Target, a MOSC domain-containing protein from an unclassified Nocardioides: MPQFAFDIADVVDLGDDHEGITLIGPPIGTSGGLEIGDTLLVPTVEGDHTPCECVGFPLVDLGPERASWVRVSVGGVMLDEVLVGARATRQA

Starting design, a 75-residue minibinder: QRASLWVFNFEEESLDEVIDEAFEIMDEDGVSDEDKQIFKDAVTDAYYNGKVAEFNVPGFQVAPGGKILAFYRLA

Folding the sequences together gives this model.
Amino acid sequence: MPQFAFDIADVVDLGDDHEGITLIGPPIGTSGGLEIGDTLLVPTVEGDHTPCECVGFPLVDLGPERASWVRVSVGGVMLDEVLVGARATRQA
Amino acid sequence: QRASLWVFNFEEESLDEVIDEAFEIMDEDGVSDEDKQIFKDAVTDAYYNGKVAEFNVPGFQVAPGGKILAFYRLA
Repeated sequence: MPQFAFDIADVVDLGDDHEGITLIGPPIGTSGGLEIGDTLLVPTVEGDHTPCECVGFPLVDLGPERASWVRVSVGGVMLDEVLVGARATRQA
Repeated sequence: QRASLWVFNFEEESLDEVIDEAFEIMDEDGVSDEDKQIFKDAVTDAYYNGKVAEFNVPGFQVAPGGKILAFYRLA
């Protein structure tokens, strides 16, 4: 399987009913899979990557132009720590 | 079953290859032939006609958009 990756275009906190924070953005051209419990390497504003656990796939409506953007919730990183504009990648 | 996400890129795989891979995933969950045909018809229509159409088949949310198909197995 190709390595799952996407560019982080937005980061949101969906509130009390959703675990973690939600990363949103266009997937990178190589197809791949991700499931709950997998580790994502999330880029941070300090310039490193933090290993985060995938905890959900909230199906937030992004409108028709962004329907295929991924929406992935992660634990282990704070909303203000995530580097928007950089790439998150599944760790094998 | 754990909730999961697959991303298919039509610039890298043919429509038929994508449908075959999605069918393999649906078969693990016992999706009926009727529902698989509904999936195939909808994805094929979106592919050729450029439609953006989110839809469900039992156990899955499907989101074709441009050159990408996002395919979620629901928990």

The binder's first strand runs along the target's Gly32 to Ile36, pairing backbone to backbone. Beside this stretch, the target offers hydrophobic side chains (Phe4, Phe57, Leu59 and Val70) and loops around Thr30 and Ser68. Every structure and binding outcome here is computed rather than measured. Each step changes the parent sequence, the best design so far.

## Step 1: L5Q

The binder's Leu5 nestles against the target's Phe4, Phe57 and Val70, and its backbone hydrogen-bonds to Leu34. What does glutamine do here?

Prediction: The change ranks far worse and is dropped. No reliable bound arrangement emerges, probably because a polar amide is poorly suited to these hydrophobic neighbors.

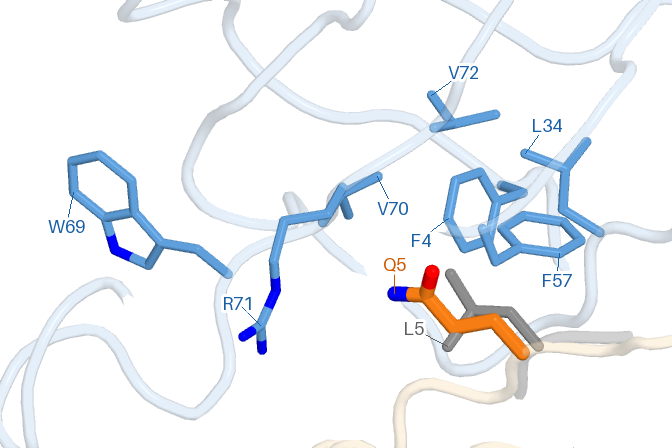
L5Q near target Phe4, Phe57 and Val70, with the old side chain gray, the new one orange and target residues blue. Each close-up shows one of several predicted models, with close polar atoms joined by dashes; the text goes by what most predictions agree on, which may be fewer bonds.

## Step 2: V52I/A70L

Binder Val52, in a loop, touches target Pro64, while Ala70, on strand 4, touches Ser68. How do larger hydrophobic residues fare?

Prediction: The pair is computed to be favorable and enters the parent sequence. Ile52 has no lasting target contact, whereas Leu70 rests against Ser68. Leucine may fill that space better, but neither change is tested alone.

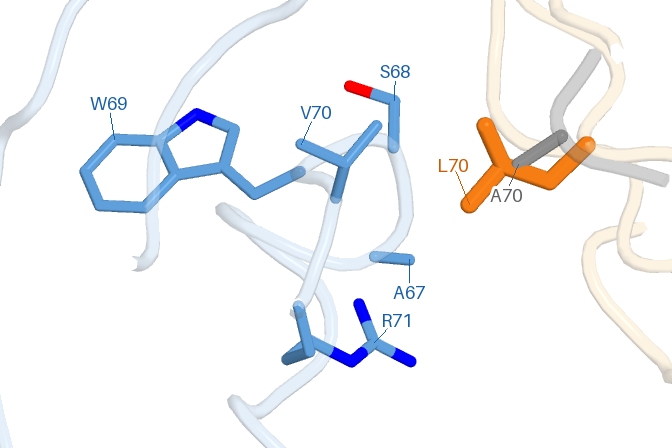
A70L beside target Ser68, Trp69 and Val70.

## Step 3: I52V/L70N

Binder Ile52 has no regular partner on the target, and Leu70 meets Ser68. What follows from restoring valine at 52 and placing asparagine at 70?

Prediction: This ranks worse, so the parent sequence stays. Val52 makes no consistent contact either, and Asn70 hydrogen-bonds to the backbone of target Ser68 and Trp69. Those bonds may not repay the cost of shedding water, though the reversion could also contribute.

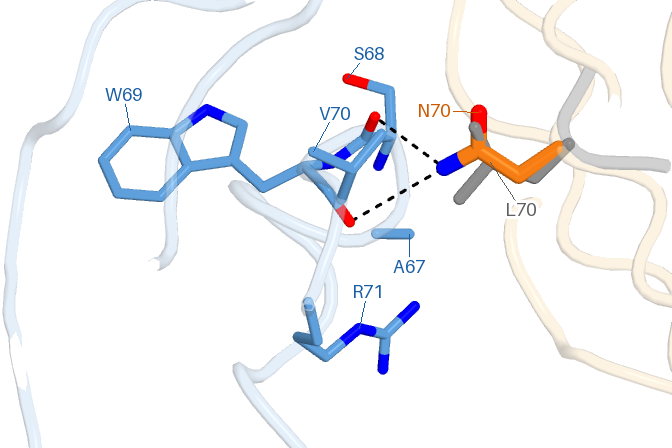
L70N beside target Ser68 and Trp69.

## Step 4: A3P

Binder loop residue Ala3 contacts target Ile36 and Phe57, with a backbone hydrogen bond to Ile36. How does proline compare?

Prediction: The ranking is essentially unchanged, and alanine is retained. Pro3 keeps the same contacts. Proline has no amide hydrogen, so the surviving bond presumably uses its carbonyl.

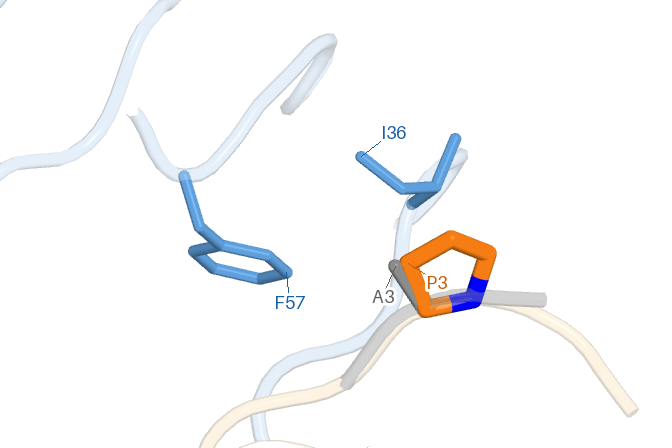
A3P beside target Ile36 and Phe57.

## Step 5: R2Y/E21Y

Binder Arg2 touches target Ile36 and forms a salt bridge with Glu35, while Glu21, on helix 1, touches Met1. What happens with tyrosine at both?

Prediction: The pair is predicted to diminish binding and is set aside. Tyr2 lies against Phe57 and Leu59 instead, and Tyr21 only grazes Met1. Losing the charge pair is one plausible cause.

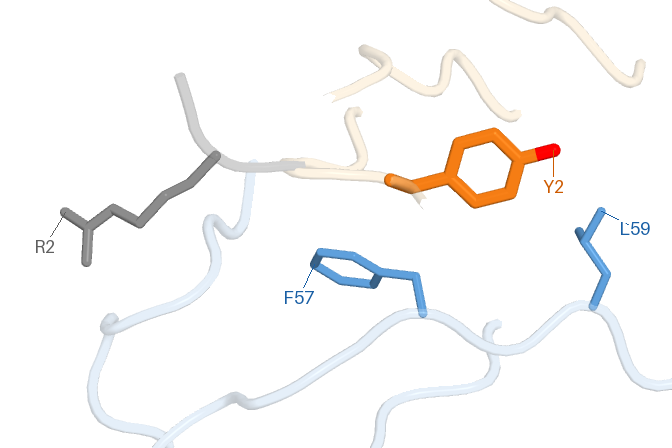
R2Y near target Phe57 and Leu59, with the old binder overlaid on the new pose.

## Step 6: E13D

Binder loop residue Glu13 lies against target Thr30. Does a shorter acid make a difference?

Prediction: The design ranks about level, and glutamate stays. Asp13 hydrogen-bonds to Thr30, perhaps merely replacing a bond to water.

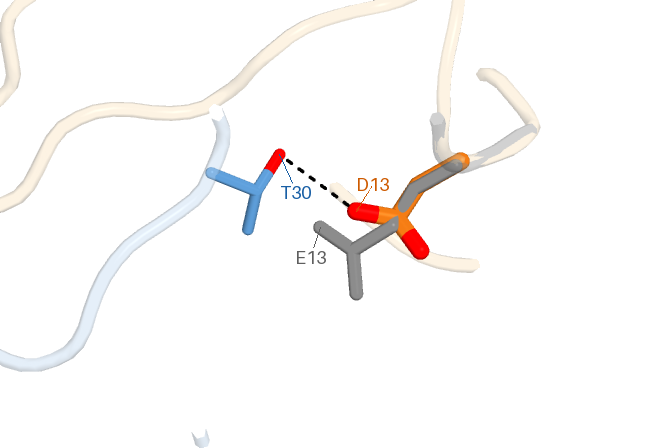
E13D beside target Thr30.

## Step 7: D41E/G65K

Binder Asp41, on helix 2, has no persistent target contact, and Gly65, on strand 3, just brushes Ser68. What do longer side chains bring?

Prediction: They are predicted to boost binding, and both are carried forward. Glu41 still lacks a partner, while Lys65 reaches target Ala67 and Ser68. Its long chain may supply surface that glycine lacks, although this step cannot separate the two changes.

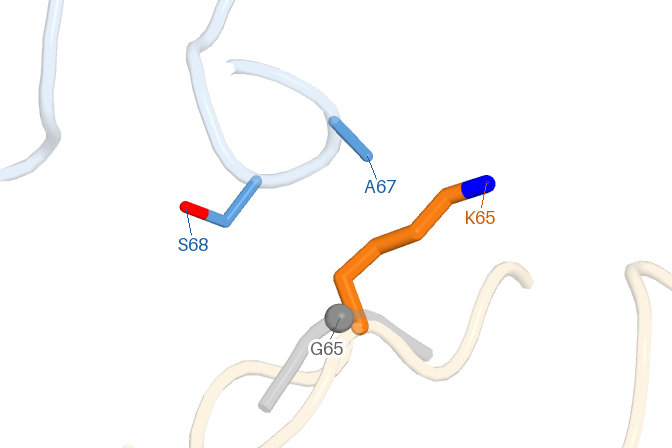
G65K beside target Ala67 and Ser68.

## Step 8: R2H/N9L

Binder Arg2 touches target Glu35. Asn9, on strand 1, contacts Gly29 and Thr30, with a backbone hydrogen bond to the latter. How do histidine and leucine compare?

Prediction: The pair is computed to be strongly unfavorable and is discarded. His2 makes no sustained contact, Leu9 keeps only Gly29, and binder Glu12 loses its hold on Gly29 and Thr30. A weakened polar network around this loop may be responsible, along with the missing arginine.

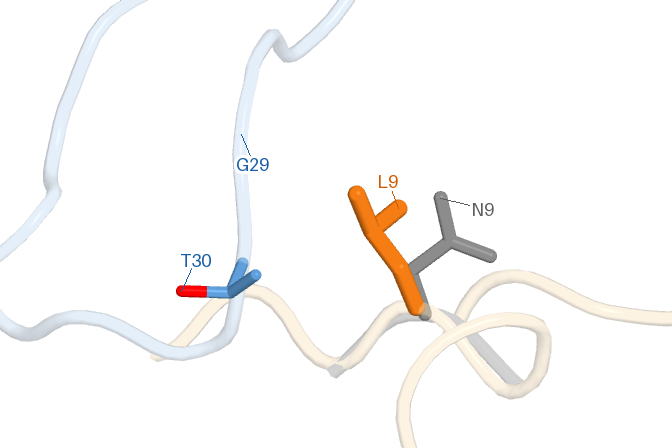
N9L beside target Gly29 and Thr30.

## Step 9: L5S/F8Y

Binder Leu5 sits among target Phe4, Phe57 and Val70, and Phe8, on the same strand, touches Met1. What is the effect of serine and tyrosine?

Prediction: The design ranks far worse, leaving the parent sequence in place. No trustworthy complex is modelled. Small, polar serine probably leaves the hydrophobic patch unfilled, though Tyr8 may share responsibility.

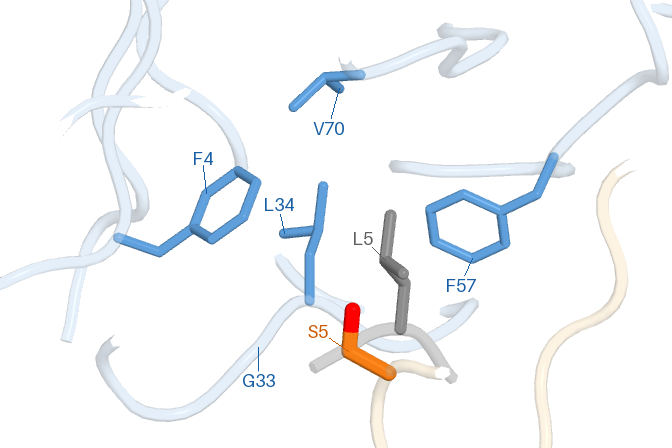
L5S near target Phe4, Phe57 and Val70.

## Step 10: L70I

Binder Leu70 rests against target Ser68. How does its isomer perform?

Prediction: Isoleucine is computed to be highly unfavorable and is not kept. It still touches Ser68, while binder Asn9 loses its backbone hydrogen bond to Thr30. The contacts do not explain so large a drop; branching nearer the backbone may disturb the fit.

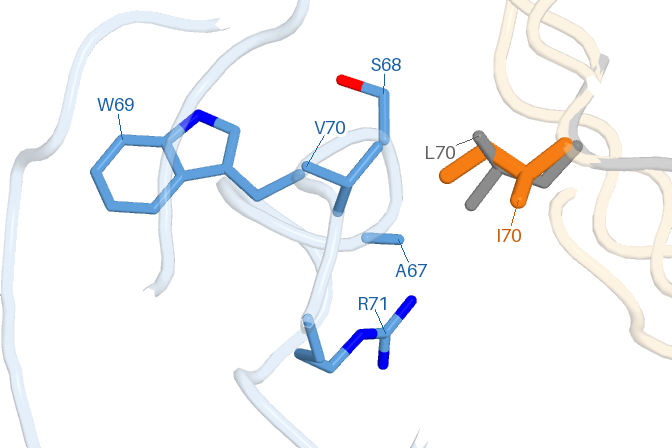
L70I beside target Ser68, Trp69 and Val70.

## Step 11: F8L/Y72K

Binder Phe8 contacts target Met1, and Tyr72, on strand 4, lies against Phe57 and Leu59. What happens with leucine and lysine in their places?

Prediction: Binding is predicted to diminish sharply, and neither change is adopted. The binder's placement becomes uncertain. Lysine's charge may suit the hydrophobic surface poorly, but Leu8's share is unknown.

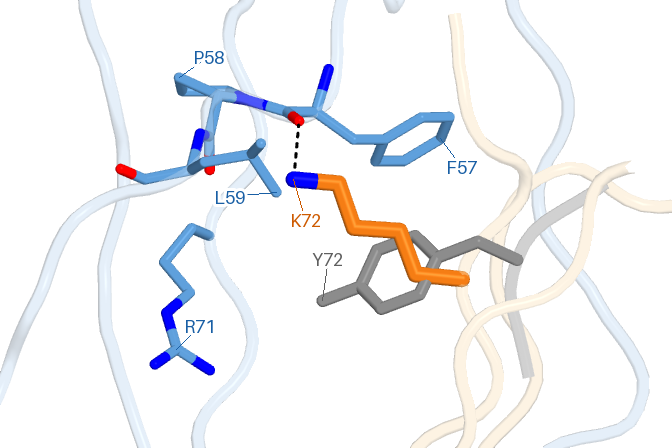
Y72K near target Phe57, Leu59 and Arg71.

## Step 12: K65G

Binder Lys65 touches target Ala67 and Ser68. What does returning to glycine do?

Prediction: The reversion ranks worse, so lysine remains. Gly65 only skims Ser68. Since Glu41 is still present, this isolates a benefit from Lys65, probably its reach to the target loop.

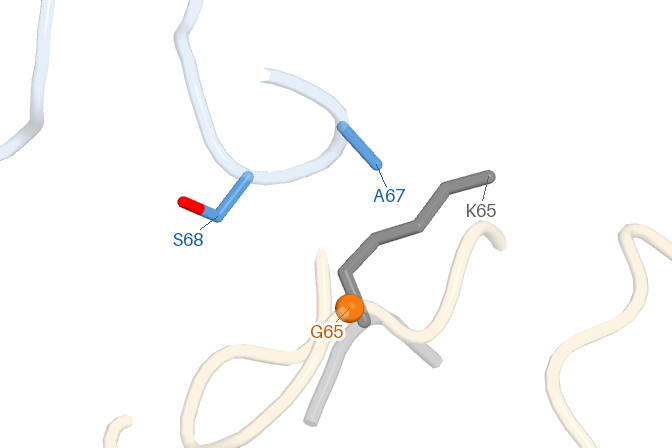
K65G beside target Ala67 and Ser68.

## Step 13: F8Y/Y72M

Binder Phe8 meets target Met1, and Tyr72 meets Phe57 and Leu59. How do tyrosine and methionine fare at these respective positions?

Prediction: Together they rank far worse and are dropped. Tyr8 leaves Met1 and faintly contacts Ser31, while Met72 keeps both partners. Binder Lys65 also loses Ala67. Either the added hydroxyl at 8 or the lost ring at 72 could be costly.

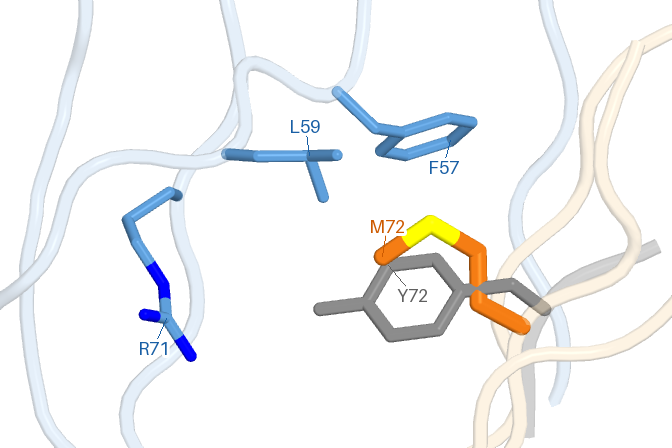
Y72M beside target Phe57 and Leu59.

## Step 14: Y72N

Binder Tyr72 presents its ring to target Phe57 and Leu59. What does asparagine do there?

Prediction: The change is computed to be unfavorable, and tyrosine stays. Asn72 scarcely reaches either residue, and binder Asn9 loses Thr30. A short polar side chain likely cannot cover this surface as the ring does.

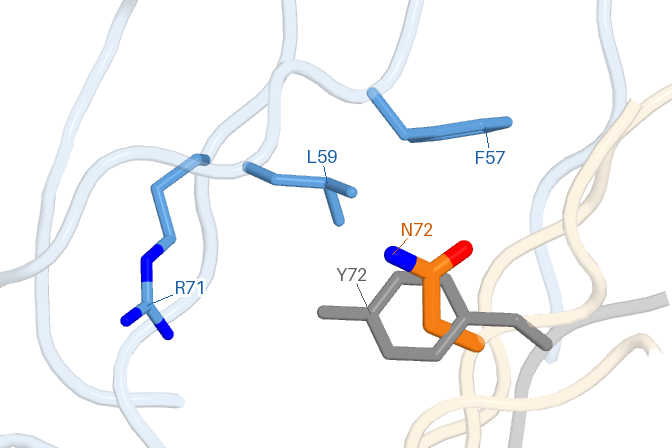
Y72N beside target Phe57 and Leu59.

## Step 15: L5P/Y72F

Binder Leu5 contacts target Phe4, Phe57 and Val70 and pairs with the Leu34 backbone; Tyr72 contacts Phe57 and Leu59. What comes of proline and phenylalanine?

Prediction: The pair ranks far worse and is not retained. No dependable binding geometry is found. Proline probably disrupts strand pairing, so this says little about Phe72 alone.

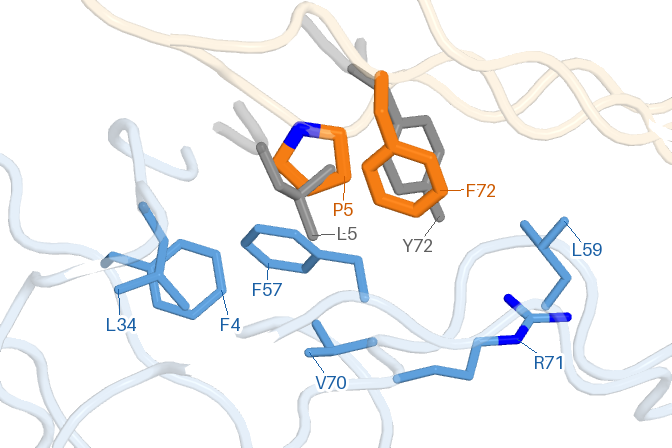
L5P/Y72F near target Phe4, Leu34, Phe57 and Leu59.

## Step 16: L5M/I68Q

Binder Leu5 touches target Phe4, Phe57 and Val70, while Ile68, on strand 4, touches Pro27 and Ser68. How do methionine and glutamine compare?

Prediction: A large loss of binding is predicted, and the parent sequence stands. The complex cannot be modelled with confidence. Flexible methionine may fit less snugly than leucine, or polar Gln68 may spoil a hydrophobic contact.

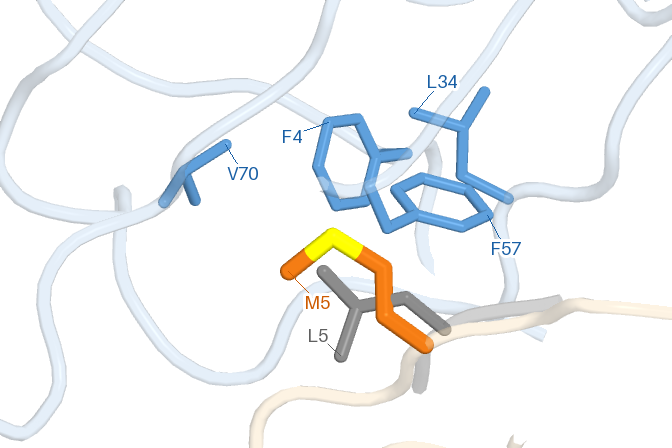
L5M near target Phe4, Phe57 and Val70.

## Step 17: E13I

Binder Glu13 now makes only slight contact with target Thr30. What does isoleucine do here?

Prediction: It ranks better and joins the parent sequence. Ile13 settles against Thr30, and elsewhere binder Tyr72 gains a hydrogen bond to Arg71. Since aspartate makes little difference here, nonpolar contact, perhaps with threonine's methyl group, is a plausible source of the gain.

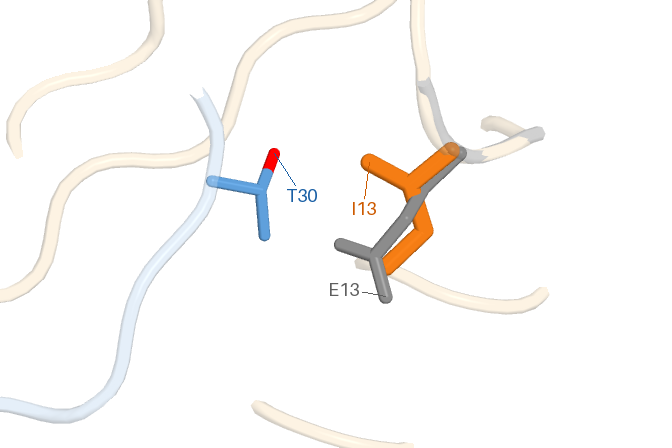
E13I beside target Thr30.

## What the predictions favor

The best design carries E13I/D41E/V52I/G65K/A70L and ranks far better than the start, with a confidently modelled interface: QRASLWVFNFEEISLDEVIDEAFEIMDEDGVSDEDKQIFKEAVTDAYYNGKIAEFNVPGFQVAPKGKILLFYRLA

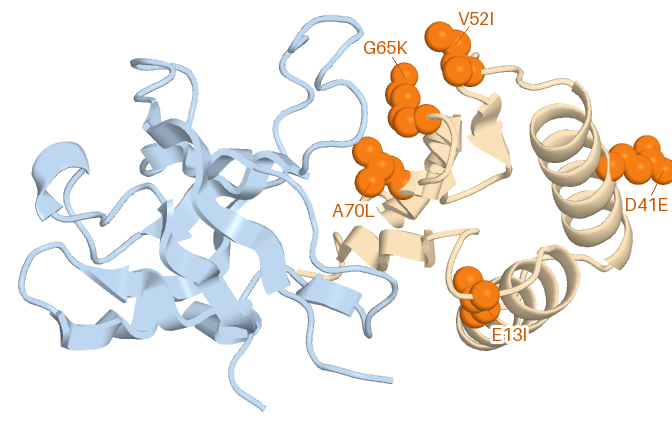
The whole final complex, with the target pale blue, the binder pale orange and side chains that differ from the start as orange spheres.

The predictions favor a binder strand paired with the target's Ser31 to Ile36, with leucine at binder position 5 against Phe4, Phe57 and Val70, and tyrosine at 72 across Phe57 and Leu59. Position 3 accepts alanine or proline.

At the target's Thr30 loop, they favor nonpolar Ile13 alongside the hydrogen bonds of Asn9 and Glu12. Near target Ser68, they favor Lys65 over glycine and Leu70 over isoleucine, although Leu70 is not among the final model's contacts. Binder Arg2, Phe8, Glu21 and Ile68 seem worth keeping, but are changed only in pairs. Glu41 and Ile52 have no demonstrated benefit of their own.

The predictions argue against polar residues at binder position 5, proline within the pairing strand, and short polar residues at 72. An added hydrogen bond alone, as with Asp13 or Asn70, is no assurance of better predicted binding.